# Shaping a nanobody against a bacterial SRPBCC protein

The target was a bacterial protein of the SRPBCC family. Its binding site centered on a helical surface of leucines and aromatic rings, bordered by positively charged side chains and neighboring loops.

Target sequence: MSVWFAGENEVGCDLAKVRQTFDDPGKHYVGVVGLMPGLTSVELVESGSDFVTIRTNEGIMKRTSIRKRVEADRLVVELDEVYEAGSRVTVTGHFSDEFTTTGTGVNHRLVISDVEAPGLLGSLYRRFGGKKMGNALLAAHKAYLET

Starting nanobody: EVQLVESGGGVVQPGGSLRLSCAASGFIFSENDMYWYRQAAGIERELIASILDDGATEYVDSVKGRFTISRDNSENTMYLQMNSLRAEDTGLYYCAKYEPEQGGSVLQDLLRGGVWGQGTLVTVSS

Backbone model:
Amino acid sequence: MSVWFAGENEVGCDLAKVRQTFDDPGKHYVGVVGLMPGLTSVELVESGSDFVTIRTNEGIMKRTSIRKRVEADRLVVELDEVYEAGSRVTVTGHFSDEFTTTGTGVNHRLVISDVEAPGLLGSLYRRFGGKKMGNALLAAHKAYLET
Amino acid sequence: EVQLVESGGGVVQPGGSLRLSCAASGFIFSENDMYWYRQAAGIERELIASILDDGATEYVDSVKGRFTISRDNSENTMYLQMNSLRAEDTGLYYCAKYEPEQGGSVLQDLLRGGVWGQGTLVTVSS
Repeated sequence: MSVWFAGENEVGCDLAKVRQTFDDPGKHYVGVVGLMPGLTSVELVESGSDFVTIRTNEGIMKRTSIRKRVEADRLVVELDEVYEAGSRVTVTGHFSDEFTTTGTGVNHRLVISDVEAPGLLGSLYRRFGGKKMGNALLAAHKAYLET
Repeated sequence: EVQLVESGGGVVQPGGSLRLSCAASGFIFSENDMYWYRQAAGIERELIASILDDGATEYVDSVKGRFTISRDNSENTMYLQMNSLRAEDTGLYYCAKYEPEQGGSVLQDLLRGGVWGQGTLVTVSS
């Protein structure tokens, strides 16, 4: 396992709301992805209890093997993603989102690991993409959950 | 201010060789990864080679084994040695320093990011 991004932020909601939004993964992830910079078209293609497929203006995002571990003071969600961004790059990785109650809100810790992206453009993505992707996802989750 | 100036382009027959240079100024060259792109008429700019600040290199398959990227940090210069040139290698060749754009998606920022030179033209014709 190689860590590509690890970071956290504070979300001004309670953990119960976080758990509730993950009851419908399709709605949750379309809502989050739609708040990410540069994704101007975000549509649900299909979803189930452990997968979501999203079409963006860049291509097809497939989130699979979605697993939730519910604990008294925290929720851990893990998944695998394949993002096929046109003919230019395909990126794969593992995502771990941990939400822990803090008394005044929820701490969200995101770890993105095992990122693969072949080719020269994939090399740029692996080298420079982690901070931007991770911070964008943290911000998008915060914005989505605080509504 | 960052400036990148490409040179060394020209007209060459198929199978020939050219060496491109990229003279850099306005930043700490030895601390920056450097890149070569090319653009054929009517086609989007294509990333073809990279050389990291530690000297590690990578190439697209279409040039691997024929092109060699290198750098001389004491002269603030990057090079592209192009051997066994083909007609399909014809195009405008750019060097680039990566500087991420902001406000877009990760991919958009990566593709649009960078400071570019004006380019040097390579024509491979029989």

Residues are numbered sequentially along each chain, not by an antibody scheme. At the outset, the nanobody's third binding loop, CDR3, lay against target residues including Leu124, Tyr125, Phe128 and Lys132, while CDR1 and CDR2 formed salt bridges with the target's Arg127.

Each variant was compared with the parent sequence, meaning the best design up to that point. All structures and binding effects were computed, and none was tested by experiment.

## 1. Position 103

The first variant put tyrosine in place of Gly103, a CDR3 residue that only grazed the target's Pro37 and Lys132. The change increased predicted affinity and was carried forward.

Tyr103 formed a backbone-to-backbone hydrogen bond with the target's Gly38, and the binder's Glu101 gained a backbone hydrogen bond to Lys132. The benefit may have come from a change in loop shape rather than from the ring itself.

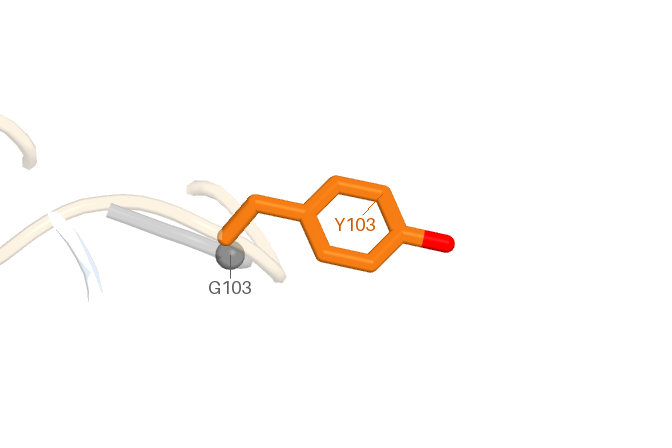
Tyrosine (orange) in place of Gly103 (gray), with no target residue, blue in other close-ups, near enough to be drawn. Dashes in these pictures mark polar contacts in a single prediction; the description keeps to bonds found in a majority of the models.

## 2. Positions 105 and 111

Aspartate went in place of Ser105, and valine in place of Leu111. The serine had hydrogen-bonded to the target's Pro37 and Glu58, while the leucine had rested against its Arg88 and Leu121. With both substitutions, the binder was expected to grip far more loosely than the parent sequence.

The variant could not be placed reliably on the target. Aspartate may have repelled the target's Glu58, although the shorter side chain at 111 could also have contributed.

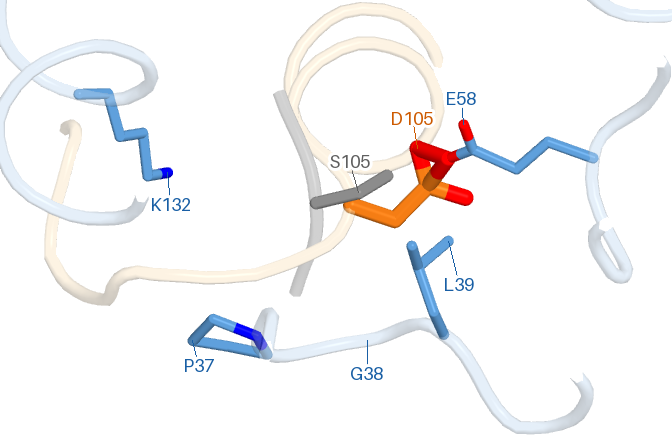
Aspartate in place of Ser105, with target residues Pro37, Gly38, Leu39, Glu58 and Lys132.

## 3. Positions 107 and 109

This variant had aspartate in place of Leu107 and serine in place of Asp109. The leucine had touched the target's Glu58, Val89 and Leu121, and Asp109 had formed a salt bridge with its Lys132. By the model's reckoning, this was a much weaker binder than the parent sequence.

No dependable binding geometry emerged. Putting a charge among greasy residues and removing a salt bridge were both plausible costs.

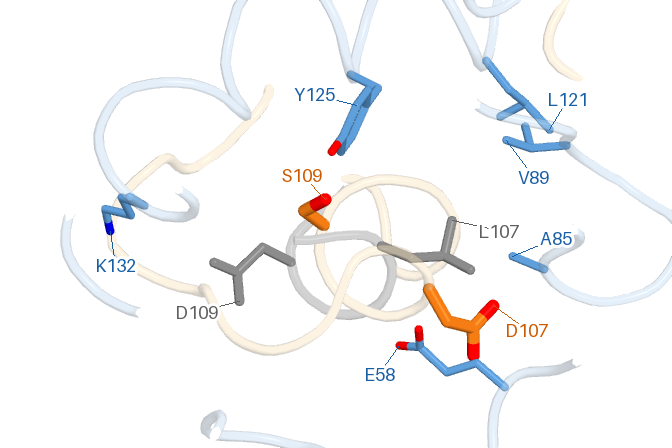
Aspartate in place of Leu107 and serine in place of Asp109, with target residues including Glu58, Val89, Leu121 and Lys132.

## 4. Position 110

Valine went in place of Leu110, which had nestled against the target's Leu121, Leu124, Tyr125 and Phe128. The substitution was a predicted gain for binding and joined the parent sequence.

Valine kept these neighbors except Phe128, and the binder's Leu107 lost touch with Leu121. The contacts alone did not explain the gain, though a compact hydrophobic side chain may have fitted with less strain.

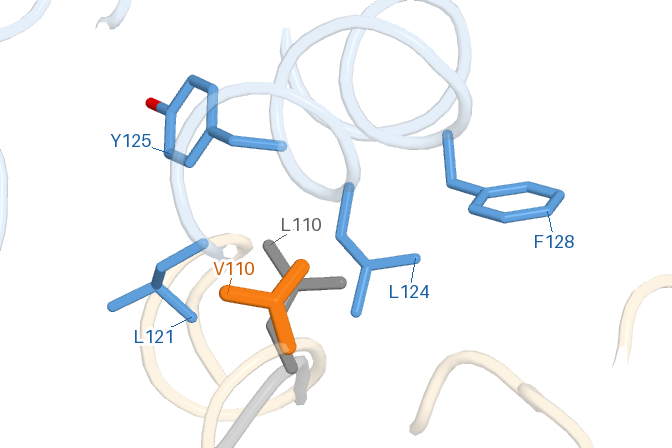
Valine in place of Leu110, with target residues Leu121, Leu124, Tyr125 and Phe128.

## 5. Positions 35 and 103

Next came phenylalanine in place of Tyr35, in CDR1, and isoleucine in place of Tyr103. Tyr35 had leaned on the target's Leu124 and Phe128, and Tyr103 had made the backbone bond to its Gly38. Together the changes decreased predicted affinity.

Phenylalanine kept the same partners, while Ile103 lost the Gly38 bond and only brushed the target. That loss was a possible cause, but other contacts also rearranged, and neither substitution was tried alone.

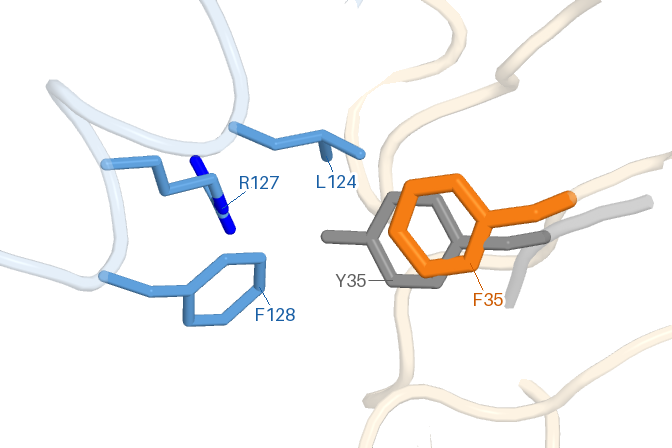
Phenylalanine in place of Tyr35, with target residues Leu124, Arg127 and Phe128.

## 6. Position 105

Threonine went in place of Ser105, which had hydrogen-bonded to the target's Glu58. The binder was expected to hold on about as tightly as before, and the parent sequence kept its serine.

Threonine preserved the bond and added packing against the target's Gly38, Leu39 and Glu58. This suggested that the shared hydroxyl mattered more than extra bulk.

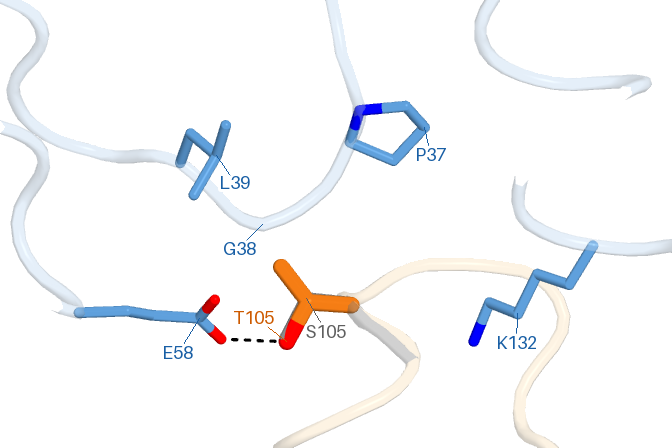
Threonine in place of Ser105, with target residues Pro37, Gly38, Leu39, Glu58 and Lys132.

## 7. Positions 101 and 114

This variant carried leucine in place of Glu101 and isoleucine in place of Gly114, both in CDR3. The glutamate's backbone had bonded to the target's Lys132, while the glycine had no consistent partner. The model rated it a stronger binder, and it became the parent sequence.

Leu101 kept the backbone bond, and Ile114 settled against the target's Leu124 and Phe128. The nanobody shifted, bringing its framework residues Tyr37 onto Leu124 and Glu44 onto the target's Gly119 and Leu120. Some contacts disappeared, including the salt bridge from the binder's Asp33 to Arg127. Covering hydrophobic surface probably helped, though the credit belonged to the pair.

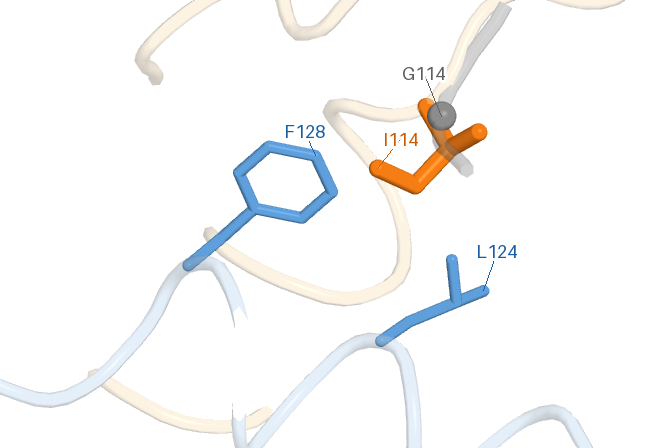
Isoleucine in place of Gly114, with the old binder laid onto the new pose beside target residues Leu124 and Phe128.

## 8. Positions 106 and 110

Proline went in place of Val106, and isoleucine in place of Val110. Val106 had touched the target's Lys132 and Met133, and Val110 its Tyr125 and Phe128. The pair was a large predicted loss for binding.

The modeled complex was too uncertain to interpret. Proline may have distorted the loop, or isoleucine may have crowded a spot where valine had already outperformed leucine.

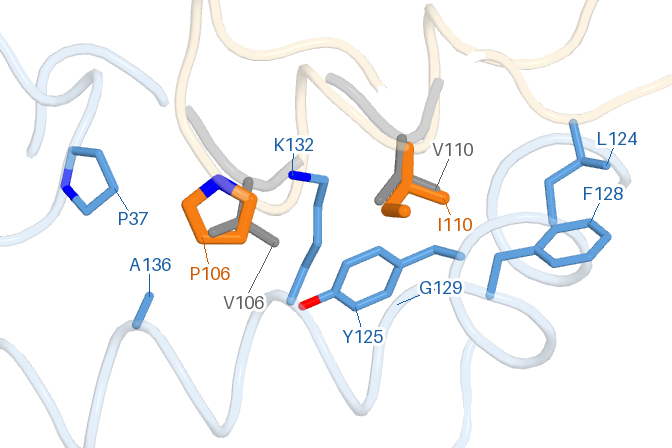
Proline in place of Val106 and isoleucine in place of Val110, with target residues including Tyr125, Phe128 and Lys132.

## 9. Position 104

Arginine went in place of Gly104, which had only skimmed the target's Pro37 and Gly38. The change sharply reduced predicted affinity.

The nanobody had no well-defined position on the target. Glycine's faint contacts did not explain so large an effect, but the loop may have needed its small size or backbone freedom.

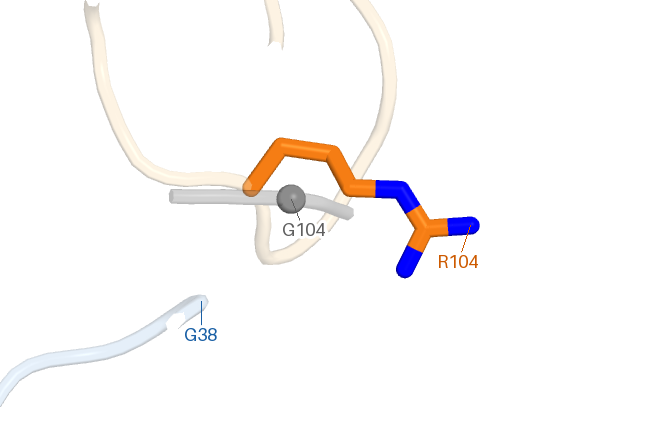
Arginine in place of Gly104, with target residue Gly38.

## 10. Positions 35 and 104

Here proline stood in place of Tyr35, which had touched the target's Phe128, and methionine in place of Gly104, at the edge of its Pro37 and Gly38. Once both were made, the expected grip was far looser than that of the parent sequence.

No trustworthy contacts could be assigned. The result fitted a need for glycine at 104, but proline also removed an aromatic contact and could have disturbed the nanobody's fold.

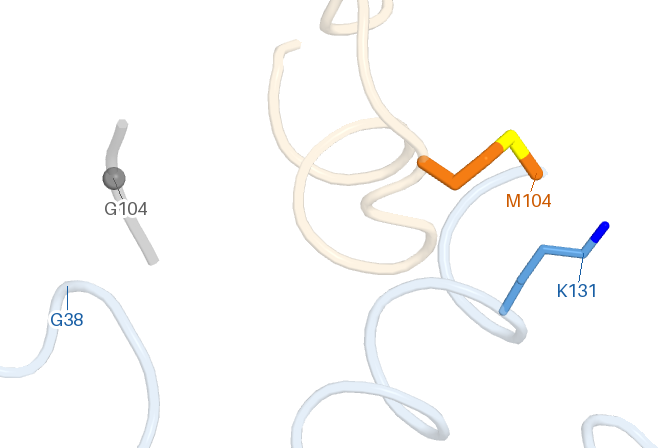
Methionine in place of Gly104, with the variant laid onto the earlier pose beside target residues Gly38 and Lys131.

## 11. Position 98

Leucine went in place of Tyr98, a CDR3 residue that had rested against the target's Phe128. The model judged this variant a far weaker binder than the parent sequence.

Its placement was unresolved. Leucine is hydrophobic too, so the position seemed to need something more specific, perhaps tyrosine's flat ring or its hydroxyl.

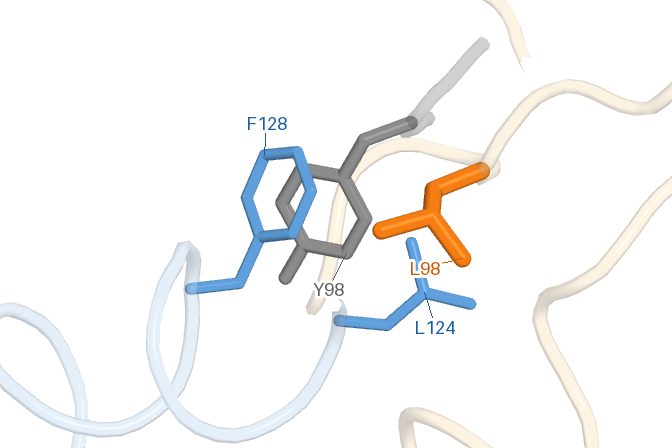
Leucine in place of Tyr98, with target residues Leu124 and Phe128.

## 12. Positions 98 and 99

This variant combined phenylalanine in place of Tyr98, the neighbor of the target's Phe128, with threonine in place of Glu99, which had no lasting target contact. The combination was a heavy loss for computed binding.

Again, the model found no convincing arrangement. The missing hydroxyl may have mattered, or Glu99 may have supported the loop from within.

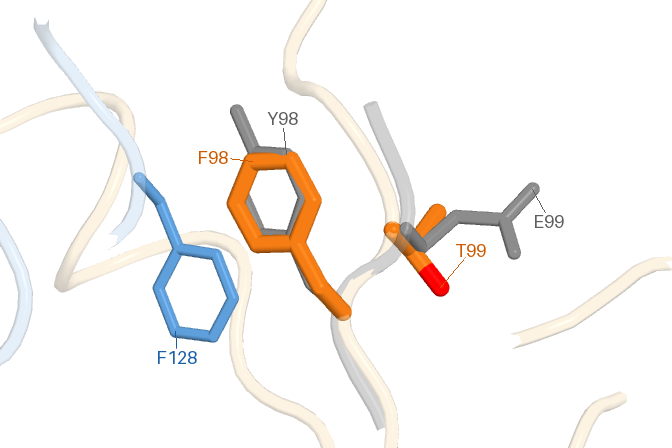
Phenylalanine in place of Tyr98 and threonine in place of Glu99, laid onto the earlier pose beside target residue Phe128.

## 13. Positions 98 and 108

Tryptophan went in place of Tyr98, beside the target's Phe128, and arginine in place of Gln108, which had lightly touched the target's Glu58. These changes greatly lowered predicted affinity.

The interface could not be modeled reliably. A larger ring may not have fitted, consistent with a preference for tyrosine, but the arginine could equally have been responsible.

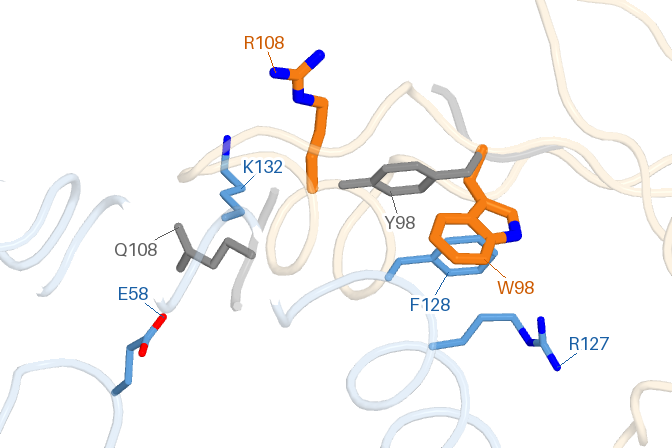
Tryptophan in place of Tyr98 and arginine in place of Gln108, laid onto the earlier pose with target residues Glu58, Arg127, Phe128 and Lys132.

## 14. Position 110

Aspartate went in place of Val110, which had sat against the target's Tyr125 and Phe128. The resulting binder was expected to hold the target far more loosely.

No credible complex emerged. Aspartate is close to valine in size, so the likely penalty was pulling a charge out of water and pressing it against aromatic rings.

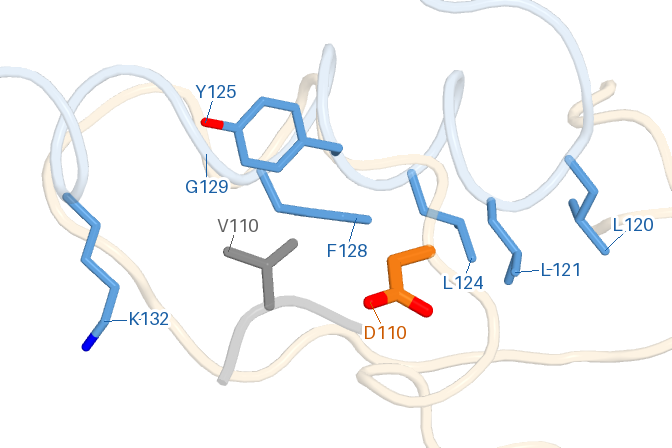
Aspartate in place of Val110, laid onto the earlier pose with target residues including Leu121, Leu124, Tyr125 and Phe128.

## 15. Positions 103 and 107

Glycine went in place of Tyr103, which by now had no regular target partner, and isoleucine in place of Leu107, which had touched the target's Glu58, Val89 and Tyr125. By the model's estimate, this was a stronger binder than the parent sequence, and both substitutions were kept.

Gly103 likewise made no persistent contact. Ile107 lay against the target's Tyr83 and Tyr125, and the binder's Leu111 also reached Tyr125. Isoleucine's shape may have suited these rings, and Tyr103 may have lost its value when the nanobody shifted, but the effects were not separated.

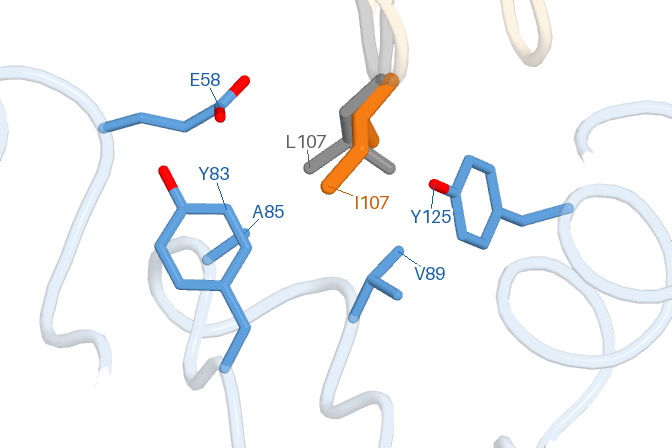
Isoleucine in place of Leu107, with target residues Glu58, Tyr83, Ala85, Val89 and Tyr125.

## What this target wanted

Variant 15 was the best overall, with far better predicted binding than the start. It carried leucine in place of Glu101, isoleucine in place of Leu107, valine in place of Leu110 and isoleucine in place of Gly114.

Final nanobody: EVQLVESGGGVVQPGGSLRLSCAASGFIFSENDMYWYRQAAGIERELIASILDDGATEYVDSVKGRFTISRDNSENTMYLQMNSLRAEDTGLYYCAKYEPLQGGSVIQDVLRGIVWGQGTLVTVSS

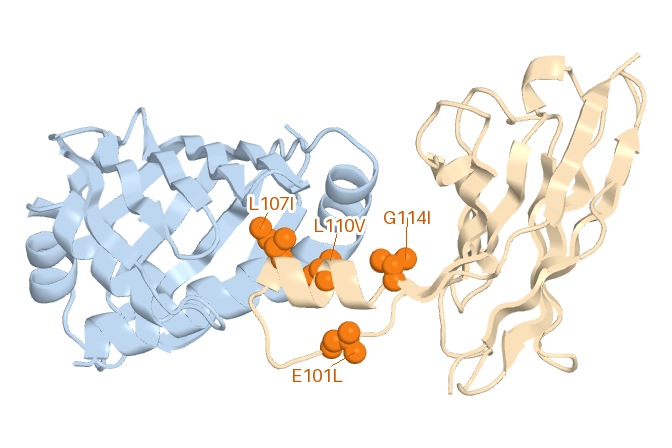
The final complex, with the target in pale blue, the binder in pale orange and side chains that differ from the start as orange spheres.

The predictions favored a hydrophobic CDR3 face, with Val106, Ile107, Val110, Leu111 and Ile114 covering the target's Tyr83, Leu121, Leu124, Tyr125, Phe128 and Met133. The binder's Tyr35 and Tyr98 also met Phe128, while its framework residues Tyr37 and Trp116 met Leu124. Shape counted as well, since valine was preferred to leucine at 110.

Around that core, the favored design kept a small hydroxyl side chain at 105 for the target's Glu58, an aspartate at 109 for its Lys132, and the binder's own Glu58 for its Arg127.

The predictions argued most directly against aspartate at 110, arginine at 104 and leucine at 98. Every variant that gave up Gly104 or Tyr98 fared far worse. Aspartate at 105 or 107 and proline at 35 or 106 also looked best avoided, although each was tried only alongside another substitution.